User: Which two proteins are we discussing? Give me the sequences first.

Target, the UPF0102 protein B5F78_12015 from Bacteroidales: MAEHNDLGKEGEDEAVRYLTEKGYCILHRNWRRGRNELDIIATKDGQLVFVEVKTRRNETYGHAEDAVNDRKIRTLVSLADSYIKKFELDLPARFDVITVIGEKPPFHIEHIENAFLPPIW

Starting binder, a nanobody: QVQLVESGGGLVRPGGSLRLSCAASGSISRLLYMGWYRQAPGKQRELVARIAFTGYINYADSVKGRFTISRDNAKNAVYLQMNSLKPEDTAVYYCNALSKKNLRQQYWGQGTQVTVSS

Backbone model:
């Protein structure tokens, strides 16, 4: 199955639409430090929410590919810490994963809240 | 502590325009976002537009393309330019803000009435 950059961009836009409908306030998209980035940074119910977005054309292969590996987790946690320090935020934080499935609207959304925890808990 | 004072509400014909202003006491750099909510009689208060400290803007679908939120850091103010107004935009409009450091501490203005009628 070939990856397609247009699907990734469309999936991230759909994730933002989904989060906005659910009452999230979007703070940033694609916030970078070096070569790594946080896809979506939002707030909801007094929490800072860092969202990793994954896209797939279809549901043929599934939930194992949706997992965020340990190396990626460490990278995302480090980026989130940098974001929090840079902007002097004093907020509880969580990490979510959104998987957007489909080639065109309507997309299927799978949203996993608290998909992983920072190493120290 | 932040106090929010709205102005600019009024009566306007359908298709008309209004500009709402919200002045904050103190620097808006302490705020995670500022924005506008509205409440029509018998309805729940709903988001209209919100601008985060990052400049990221959220609009309710019902106002996209017609309303524009903007921020002036020097004046500690946020504005809502409302164009192509419809009768369903009739509501009390409230300025709202959230603190960067105390997320449970929201600030609300007293509200300004906007009435759109033929």

Where on the target does the binder sit?

Advisor: The site to watch combines a strand, Cys25 to Arg29 plus Thr43, with the loops around Gly23, Tyr24, Gly46 and Glu88 to Pro92, and helix residues Thr20, Tyr83 and Phe87. Much of it is greasy, with exposed backbone to bond to. The starting binder has no confidently modelled pose there. Binder numbers simply count along the chain: 32 and 33 lie in CDR1, 50 to 58 in CDR2, and 99 to 104 in CDR3. Structures and effects alike are computed, the effects being a prediction model's judgement of the interface, and no experiment has confirmed any of them.

User: Take Ala52→Asp + Lys100→Arg, one mutation in CDR2 and one in CDR3. Neither old residue has a contact we can trust. Tell me plainly whether the pair helps or harms the binder's binding.

Advisor: Harms, by prediction, and plainly so; the starting binder remains the parent. The new residues have no reliable contacts either, so the models don't explain the drop. Arg keeps the positive charge of Lys, while Asp brings a negative charge to position 52, but the two effects can't be separated.

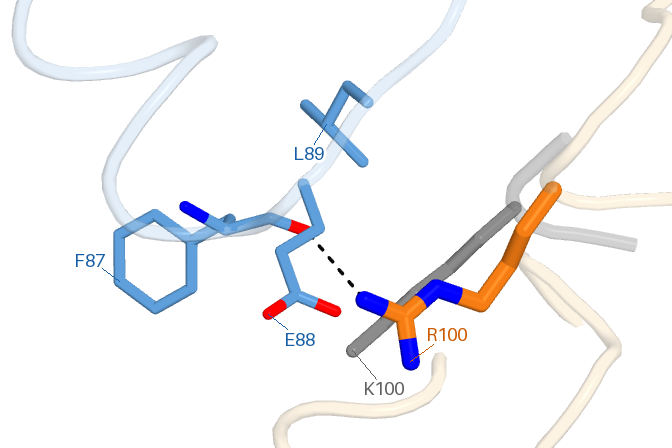
Lys100→Arg near target residues Phe87, Glu88 and Leu89, with the old side chain in gray, the new one in orange and the target in blue. Only one of the repeated predictions is pictured each time, with dashes for its possible hydrogen bonds; a bond that most other predictions lack is treated as absent in the text.

User: Now Asn58→Asp in CDR2 + Leu103→Asn in CDR3. Again, the old residues have no dependable contacts. Does the pair impair binding of this binder to the target?

Advisor: No, it is predicted to improve binding, and this design becomes the parent. Asp58 now lightly touches target Thr20 and Tyr24, and Asn103 rests against target Pro92. Both new side chains are polar, which may suit the edges of the site, though the trial can't say which mutation matters more.

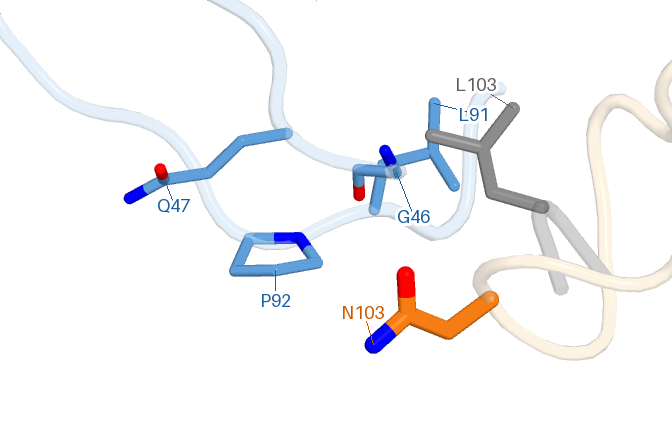
Leu103→Asn near target residues Gly46, Gln47, Leu91 and Pro92.

User: With a pose to look at, consider Arg50→Leu + Thr54→Val, both in CDR2. In the parent, the Arg50 side chain hydrogen-bonds to the backbone of target Tyr24 and packs against Cys25. The Thr54 side chain bonds to the backbone of target Leu27 and packs against Leu27 and His28. What happens to affinity for the target when the pair is introduced?

Advisor: Predicted affinity falls sharply, and the parent stays. The model no longer places the binder with confidence, so there are no new contacts to read. A likely reason is that neither Leu nor Val has a side chain able to hydrogen-bond, so both bonds to the target's backbone are forfeited.

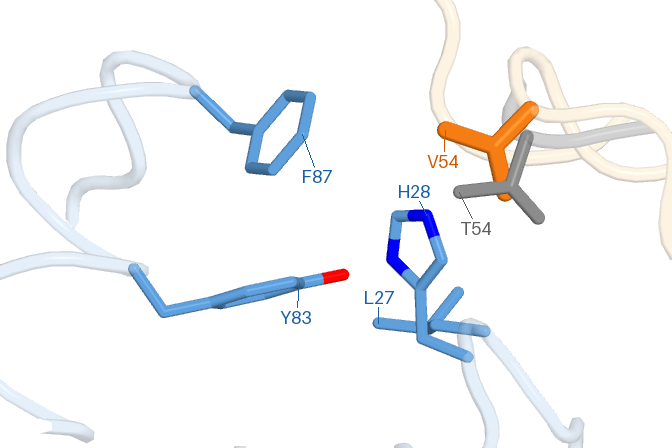
Thr54→Val, laid onto the earlier design's pose, near target residues Leu27, His28, Tyr83 and Phe87.

User: Tyr33→Ile in CDR1 + Ala52→Pro in CDR2. Tyr33 packs against target Cys25, and Ala52 makes only slight contact with Cys25, Ile26 and Leu27. Does this help or harm?

Advisor: It helps, by prediction, and the result is the new parent. Ile33 still packs on target Cys25, and Pro52 now packs firmly on Cys25 and Leu27. Nearby, binder Leu32 gains Thr43, Arg50 gains a side-chain bond to the backbone of Gly23, and Tyr56 gains Leu27, while Phe53 lets go of Leu27. Pro offers more nonpolar surface than Ala, which probably suits this greasy strand, but the pair shares the credit.

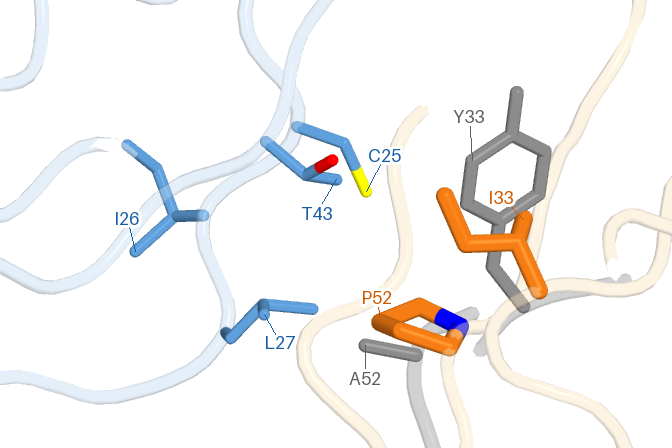
Tyr33→Ile and Ala52→Pro near target residues Cys25, Ile26, Leu27 and Thr43.

User: Ile33→Ser in CDR1 + Tyr56→Arg in CDR2. Ile33 packs on target Cys25; Tyr56 lies against Ile26, Leu27 and His28. Does the pair impair binding?

Advisor: Yes, binding is predicted to be badly impaired, and the parent is kept. The confident pose disappears, and the contacts with it. Ser is small and polar where Ile was greasy, and Arg puts a charge where an aromatic ring lay on the strand; either could be costly.

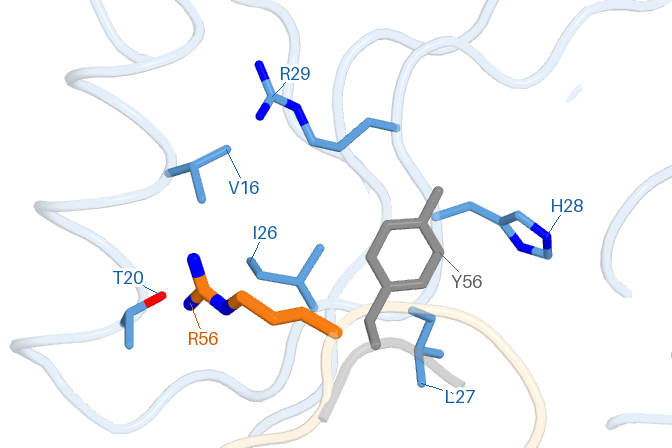
Tyr56→Arg, laid onto the earlier design's pose, near target residues Val16, Thr20, Ile26, Leu27, His28 and Arg29.

User: Leu32→Met in CDR1 + Tyr56→Leu in CDR2. Leu32 packs on target Leu27, Thr43 and Leu91, and Tyr56 on Ile26, Leu27 and His28. What happens to affinity?

Advisor: Affinity is predicted to fall a long way; the parent holds. Met32 keeps all three of Leu32's contacts. Leu56 packs only on target Ile26, with a backbone-to-backbone hydrogen bond there. Binder Arg104 gains Gly46, but Lys101 loses Asp90. The missing aromatic ring at 56 is the likelier culprit, though Met32 isn't cleared.

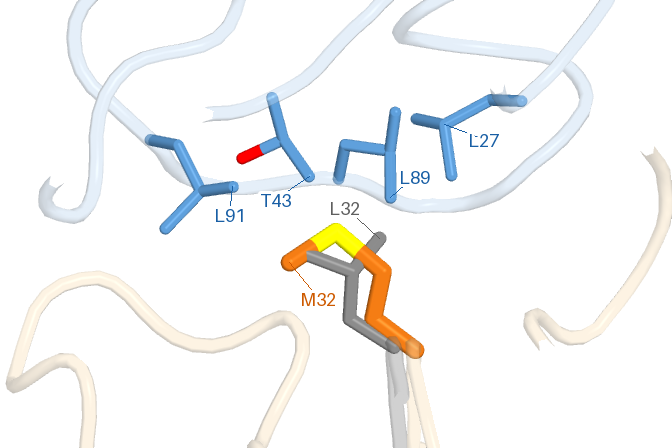
Leu32→Met near target residues Leu27, Thr43, Leu89 and Leu91.

User: Two CDR3 mutations: Ser99→Thr + Lys100→Arg. Ser99 just grazes target Leu91. Lys100 packs on Leu89 and shares a backbone-to-backbone hydrogen bond with Asp90. Helps or harms?

Advisor: Harms, and the predicted loss is large, so the parent stands. Arg100 keeps both of Lys100's contacts and even adds a side-chain bond to the backbone of target Phe87. Thr99, however, has no steady contact, and binder Lys101 and Asn103 lose Asp90 and Pro92. Thr is bulkier than Ser, which may disturb the loop, but these contacts only partly account for so large a drop.

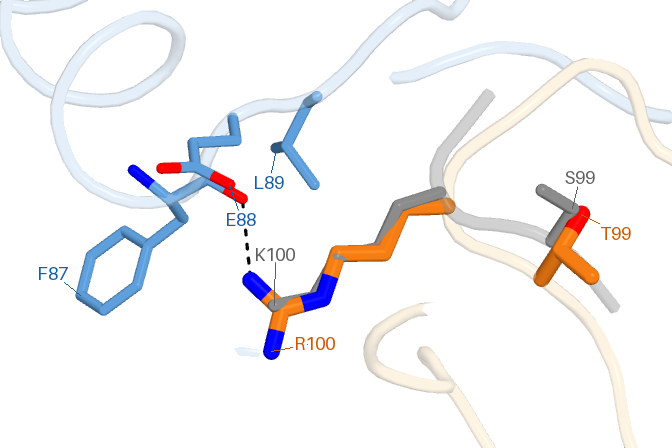
Ser99→Thr and Lys100→Arg near target residues Phe87, Glu88 and Leu89.

User: Ile33→Thr in CDR1 + Arg50→Lys in CDR2. Ile33 packs on target Cys25. Arg50 does too, and its side chain bonds to the backbone of Gly23 and Tyr24. Does this pair impair binding?

Advisor: Yes, severely, according to the prediction, and the parent is unchanged. No trustworthy pose survives. Lys keeps Arg's positive charge but has fewer groups to hydrogen-bond with, and Thr is more polar than Ile. Either change may contribute.

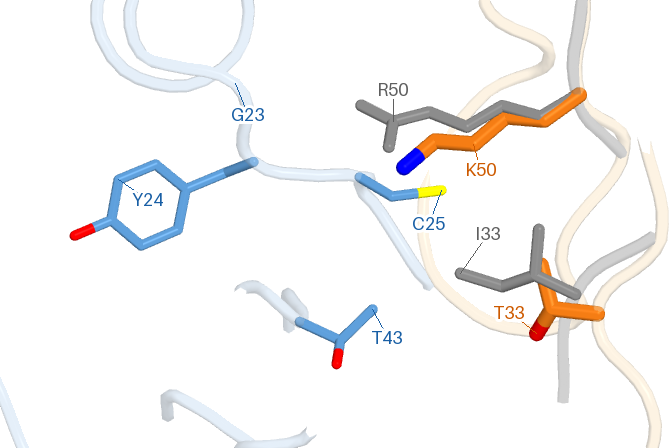
Ile33→Thr and Arg50→Lys, laid onto the earlier design's pose, near target residues Gly23, Tyr24, Cys25 and Thr43.

User: Phe53→Val + Tyr56→Phe, both in CDR2. Phe53 packs on target Phe87, and Tyr56 on Ile26, Leu27 and His28. What happens to affinity for the target?

Advisor: A steep fall is predicted, leaving the parent in place. The binder loses its confident placement. Val is smaller than Phe and has no ring to set against Phe87. Phe56 keeps the ring but lacks Tyr's hydroxyl, so its share of the damage is harder to judge.

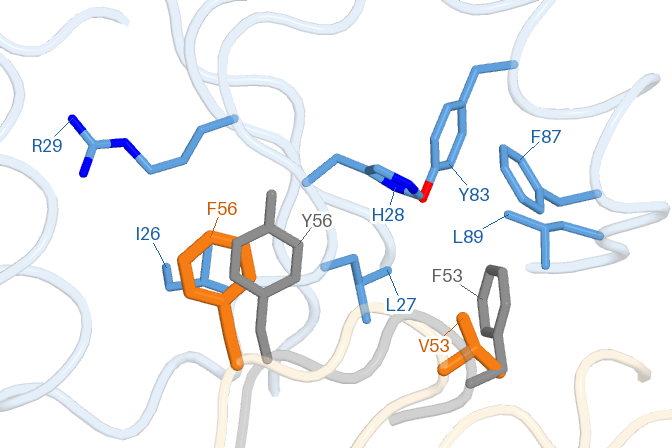
Phe53→Val and Tyr56→Phe near target residues Ile26, Leu27, His28, Arg29, Tyr83, Phe87 and Leu89.

User: Arg50→His + Phe53→Tyr, again in CDR2. Arg50 bonds through its side chain to the backbone of target Gly23 and Tyr24 and packs on Cys25, while Phe53 packs on Phe87. Helps or harms?

Advisor: Harms, with a large predicted loss; the parent carries on. Again no pose can be relied on. His is shorter than Arg and may not reach the same backbone, while Tyr adds a polar hydroxyl where Phe meets a greasy partner. The trial can't divide the blame.

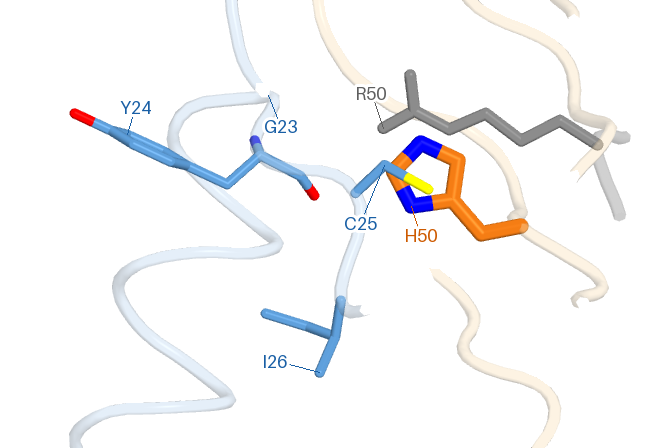
Arg50→His near target residues Gly23, Tyr24, Cys25 and Ile26.

User: Ile57→Thr in CDR2 + Arg104→Ser in CDR3. Ile57 has no steady contact with the target, and Arg104 only brushes Asp45 and Gly46. Does the pair impair binding?

Advisor: No, binding is predicted to improve, and this design becomes the parent. Thr57 still has no steady contact, Ser104 lightly touches target Gly46 and Leu91, and binder Asn103 no longer packs firmly on Pro92. Nothing in those contacts explains the gain.

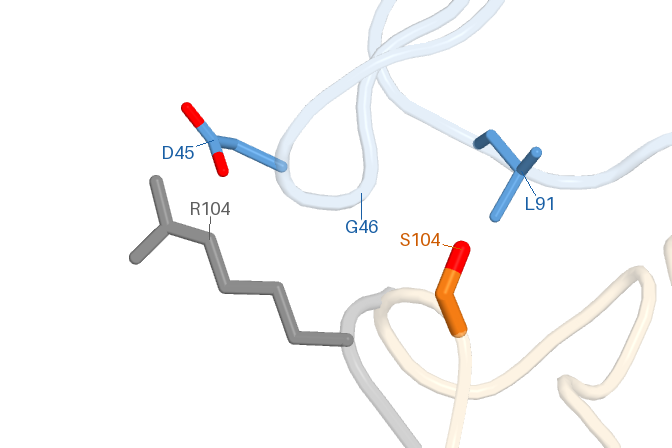
Arg104→Ser near target residues Asp45, Gly46 and Leu91.

User: Asn103→Leu + Ser104→Asn, side by side in CDR3. Asn103 lightly touches target Gly46, Leu91 and Pro92; Ser104 does the same to Gly46 and Leu91. What happens to affinity?

Advisor: Affinity is predicted to fall, plainly though not drastically, so the parent remains. Leu103 actually packs more firmly, on target Thr43, Gly46 and Leu91, while Asn104 just touches Gly46. Binder Tyr56 trades His28 for Ile26. More greasy contact at 103 evidently doesn't ensure a better prediction, and the contacts don't show why.

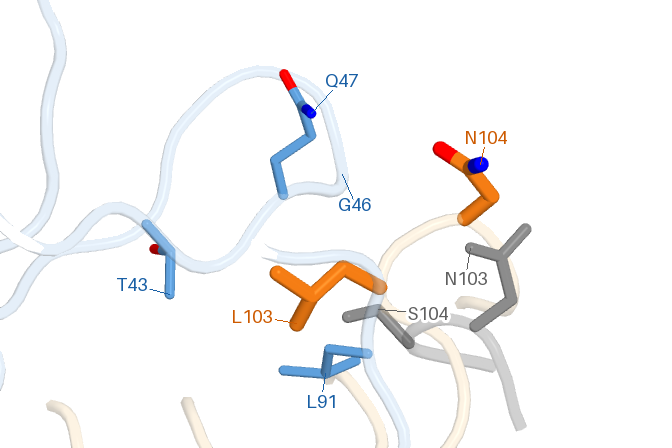
Asn103→Leu and Ser104→Asn, with the old binder laid onto the new pose, near target residues Thr43, Gly46, Gln47 and Leu91.

User: Pro52→Val in CDR2 + Ser99→Val in CDR3. Pro52 packs on target Cys25 and Leu27, and Ser99 grazes Leu91. Helps or harms?

Advisor: Harms, and heavily, by prediction; the parent is retained. The confident pose is gone. Val is nonpolar like Pro, so greasiness alone may not be enough at 52. Val is also larger than Ser at 99, so either position could be responsible.

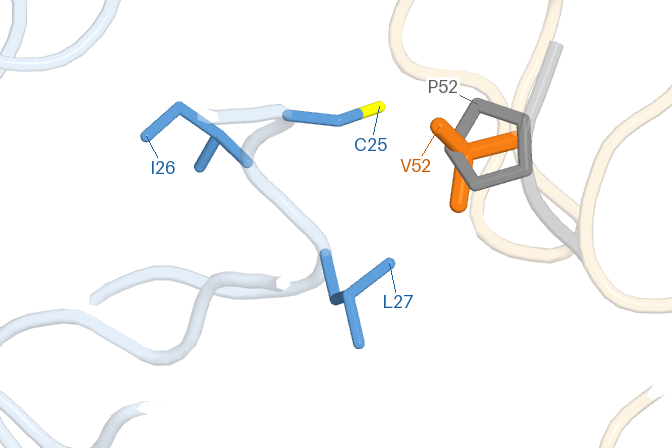
Pro52→Val near target residues Cys25, Ile26 and Leu27.

User: Arg50→Val in CDR2 + Lys100→Val in CDR3. Arg50 bonds to the backbone of target Gly23 and Tyr24 and packs on Cys25. Lys100 packs on Leu89, its side chain bonds to the backbone of Phe87, and its own backbone bonds to that of Asp90. Does this impair binding?

Advisor: Yes, the predicted impairment is large, and the parent is kept. The model finds no dependable pose. Val can't make a side-chain hydrogen bond, so both positions probably lose their hold on the target's backbone.

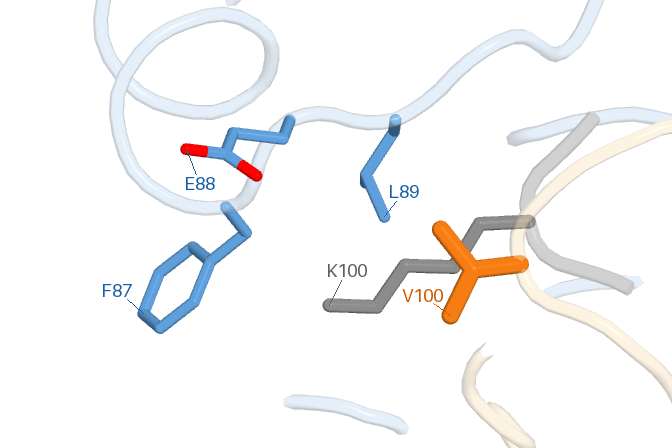
Lys100→Val near target residues Phe87, Glu88 and Leu89.

User: Leu32→Asn in CDR1 + Ser99→Asp in CDR3. Leu32 packs on target Leu27 and Thr43, and Ser99 just reaches Leu91. What happens to affinity for the target?

Advisor: It is predicted to drop steeply, and the parent stays put. No confident contacts remain. Asn is polar and Asp is charged, and both would face leucines, a poor match that likely explains at least part of the loss.

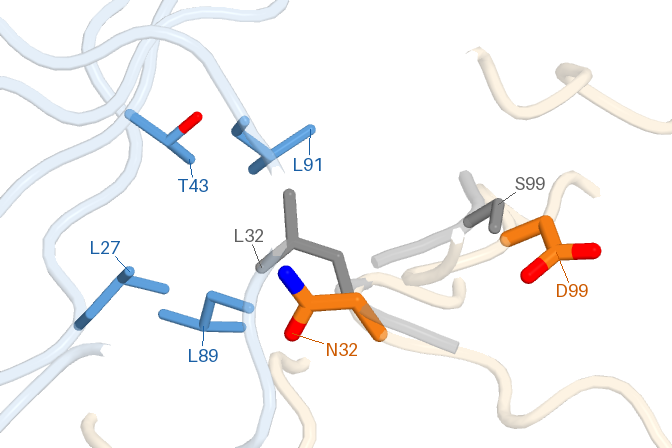
Leu32→Asn and Ser99→Asp, laid onto the earlier design's pose, near target residues Leu27, Thr43, Leu89 and Leu91.

User: Phe53→Trp + Thr54→Ile, neighbours in CDR2. Phe53 packs on target Phe87 and Leu89. Thr54 packs on Leu27 and His28, with a side-chain bond to the backbone of Leu27. Helps or harms?

Advisor: Harms, with another large predicted loss, and the parent is unchanged. The pose can't be trusted any more. Ile can't replace Thr's hydrogen bond, and Trp, though aromatic, is bulkier than Phe and may not fit.

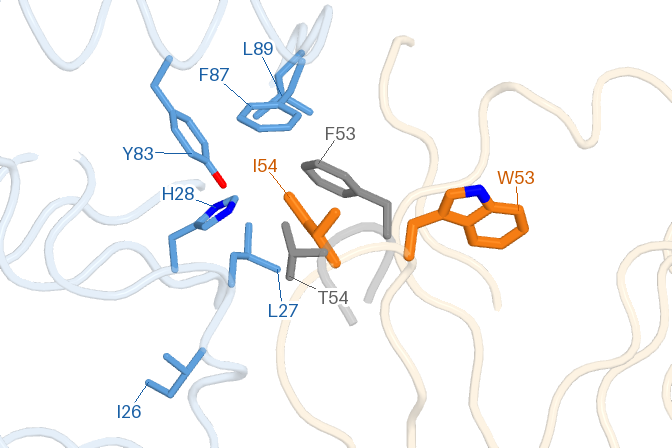
Phe53→Trp and Thr54→Ile near target residues Ile26, Leu27, His28, Tyr83, Phe87 and Leu89.

User: Lys100→Tyr + Asn103→Leu, both in CDR3. Lys100 packs on target Leu89, with a side-chain bond to the backbone of Phe87 and a backbone-to-backbone bond to Asp90. Asn103 lightly touches Gly46, Leu91 and Pro92. Does the pair impair binding?

Advisor: Yes, strongly, by prediction, and the parent survives. Tyr100 still packs on target Leu89 but loses both hydrogen bonds, and binder Lys101 loses Asp90. Leu103 packs on Thr43, Gly46 and Leu91. The lost bonds probably outweigh the added greasy contact.

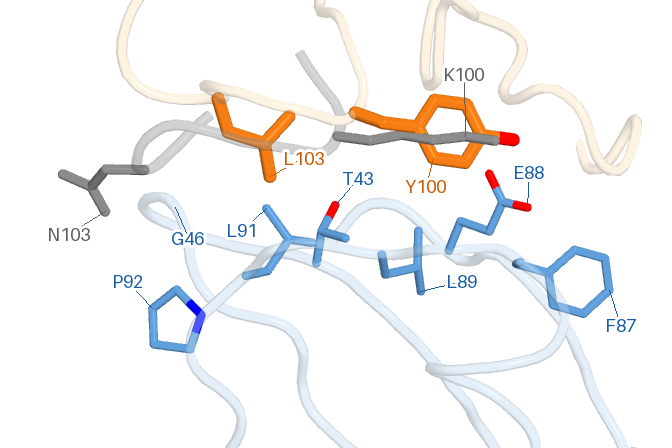
Lys100→Tyr and Asn103→Leu near target residues Thr43, Gly46, Phe87, Glu88, Leu89, Leu91 and Pro92.

User: So which design comes out best overall?

Advisor: The parent that came from Ile57→Thr + Arg104→Ser. It also carries Tyr33→Ile, Ala52→Pro, Asn58→Asp and Leu103→Asn, and is predicted to bind far better than the start, with moderate confidence in its interface.

Best design: QVQLVESGGGLVRPGGSLRLSCAASGSISRLLIMGWYRQAPGKQRELVARIPFTGYTDYADSVKGRFTISRDNAKNAVYLQMNSLKPEDTAVYYCNALSKKNNSQQYWGQGTQVTVSS

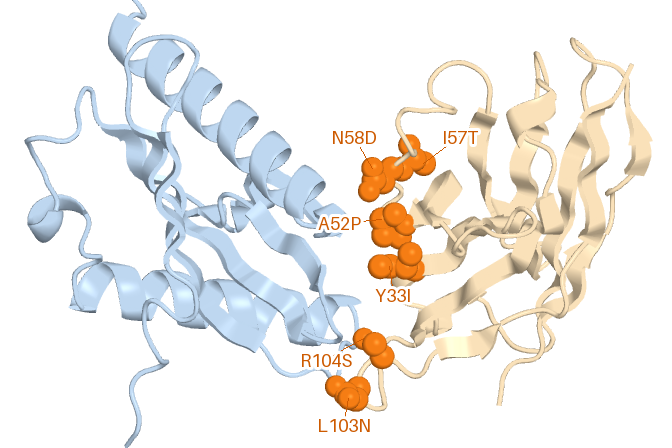
The whole final complex, with the target in pale blue, the binder in pale orange and the side chains that differ from the start as orange spheres.

User: What does this target want from a binder?

Advisor: The predictions favor a CDR2 that grips both the strand and its neighbouring loops. Arg50 seems to need its full side chain for the backbone of target Gly23 and Tyr24: Leu, Lys, His and Val all came with large losses. Thr54 wants to keep its hydrogen bond to Leu27, which Val and Ile can't make. Phe53 suits Phe87 and Leu89, with Val, Tyr and Trp all faring badly, and Tyr56 suits Leu27 and His28 better than Arg, Leu or Phe. At 52, Pro looks better than Ala, Asp or Val.

In CDR1, keep 32 and 33 greasy. Leu32 faces target Leu27 and Thr43, and Ile33 faces Cys25; polar replacements went with large losses, and even Met32 appeared in a failing pair.

In CDR3, Lys100 bonds to the backbone of Phe87 and Asp90 and packs on Leu89, and Arg, Val and Tyr were all in losing pairs. Lys101, never mutated, packs on oppositely charged Asp90. Keep 99 small, as Ser, and prefer Asn to Leu at 103.

Avoid giving up side chains that bond to the target's backbone, or placing polar groups against its greasy patches. Every trial changed two residues at once, so the verdict on any single position remains tentative.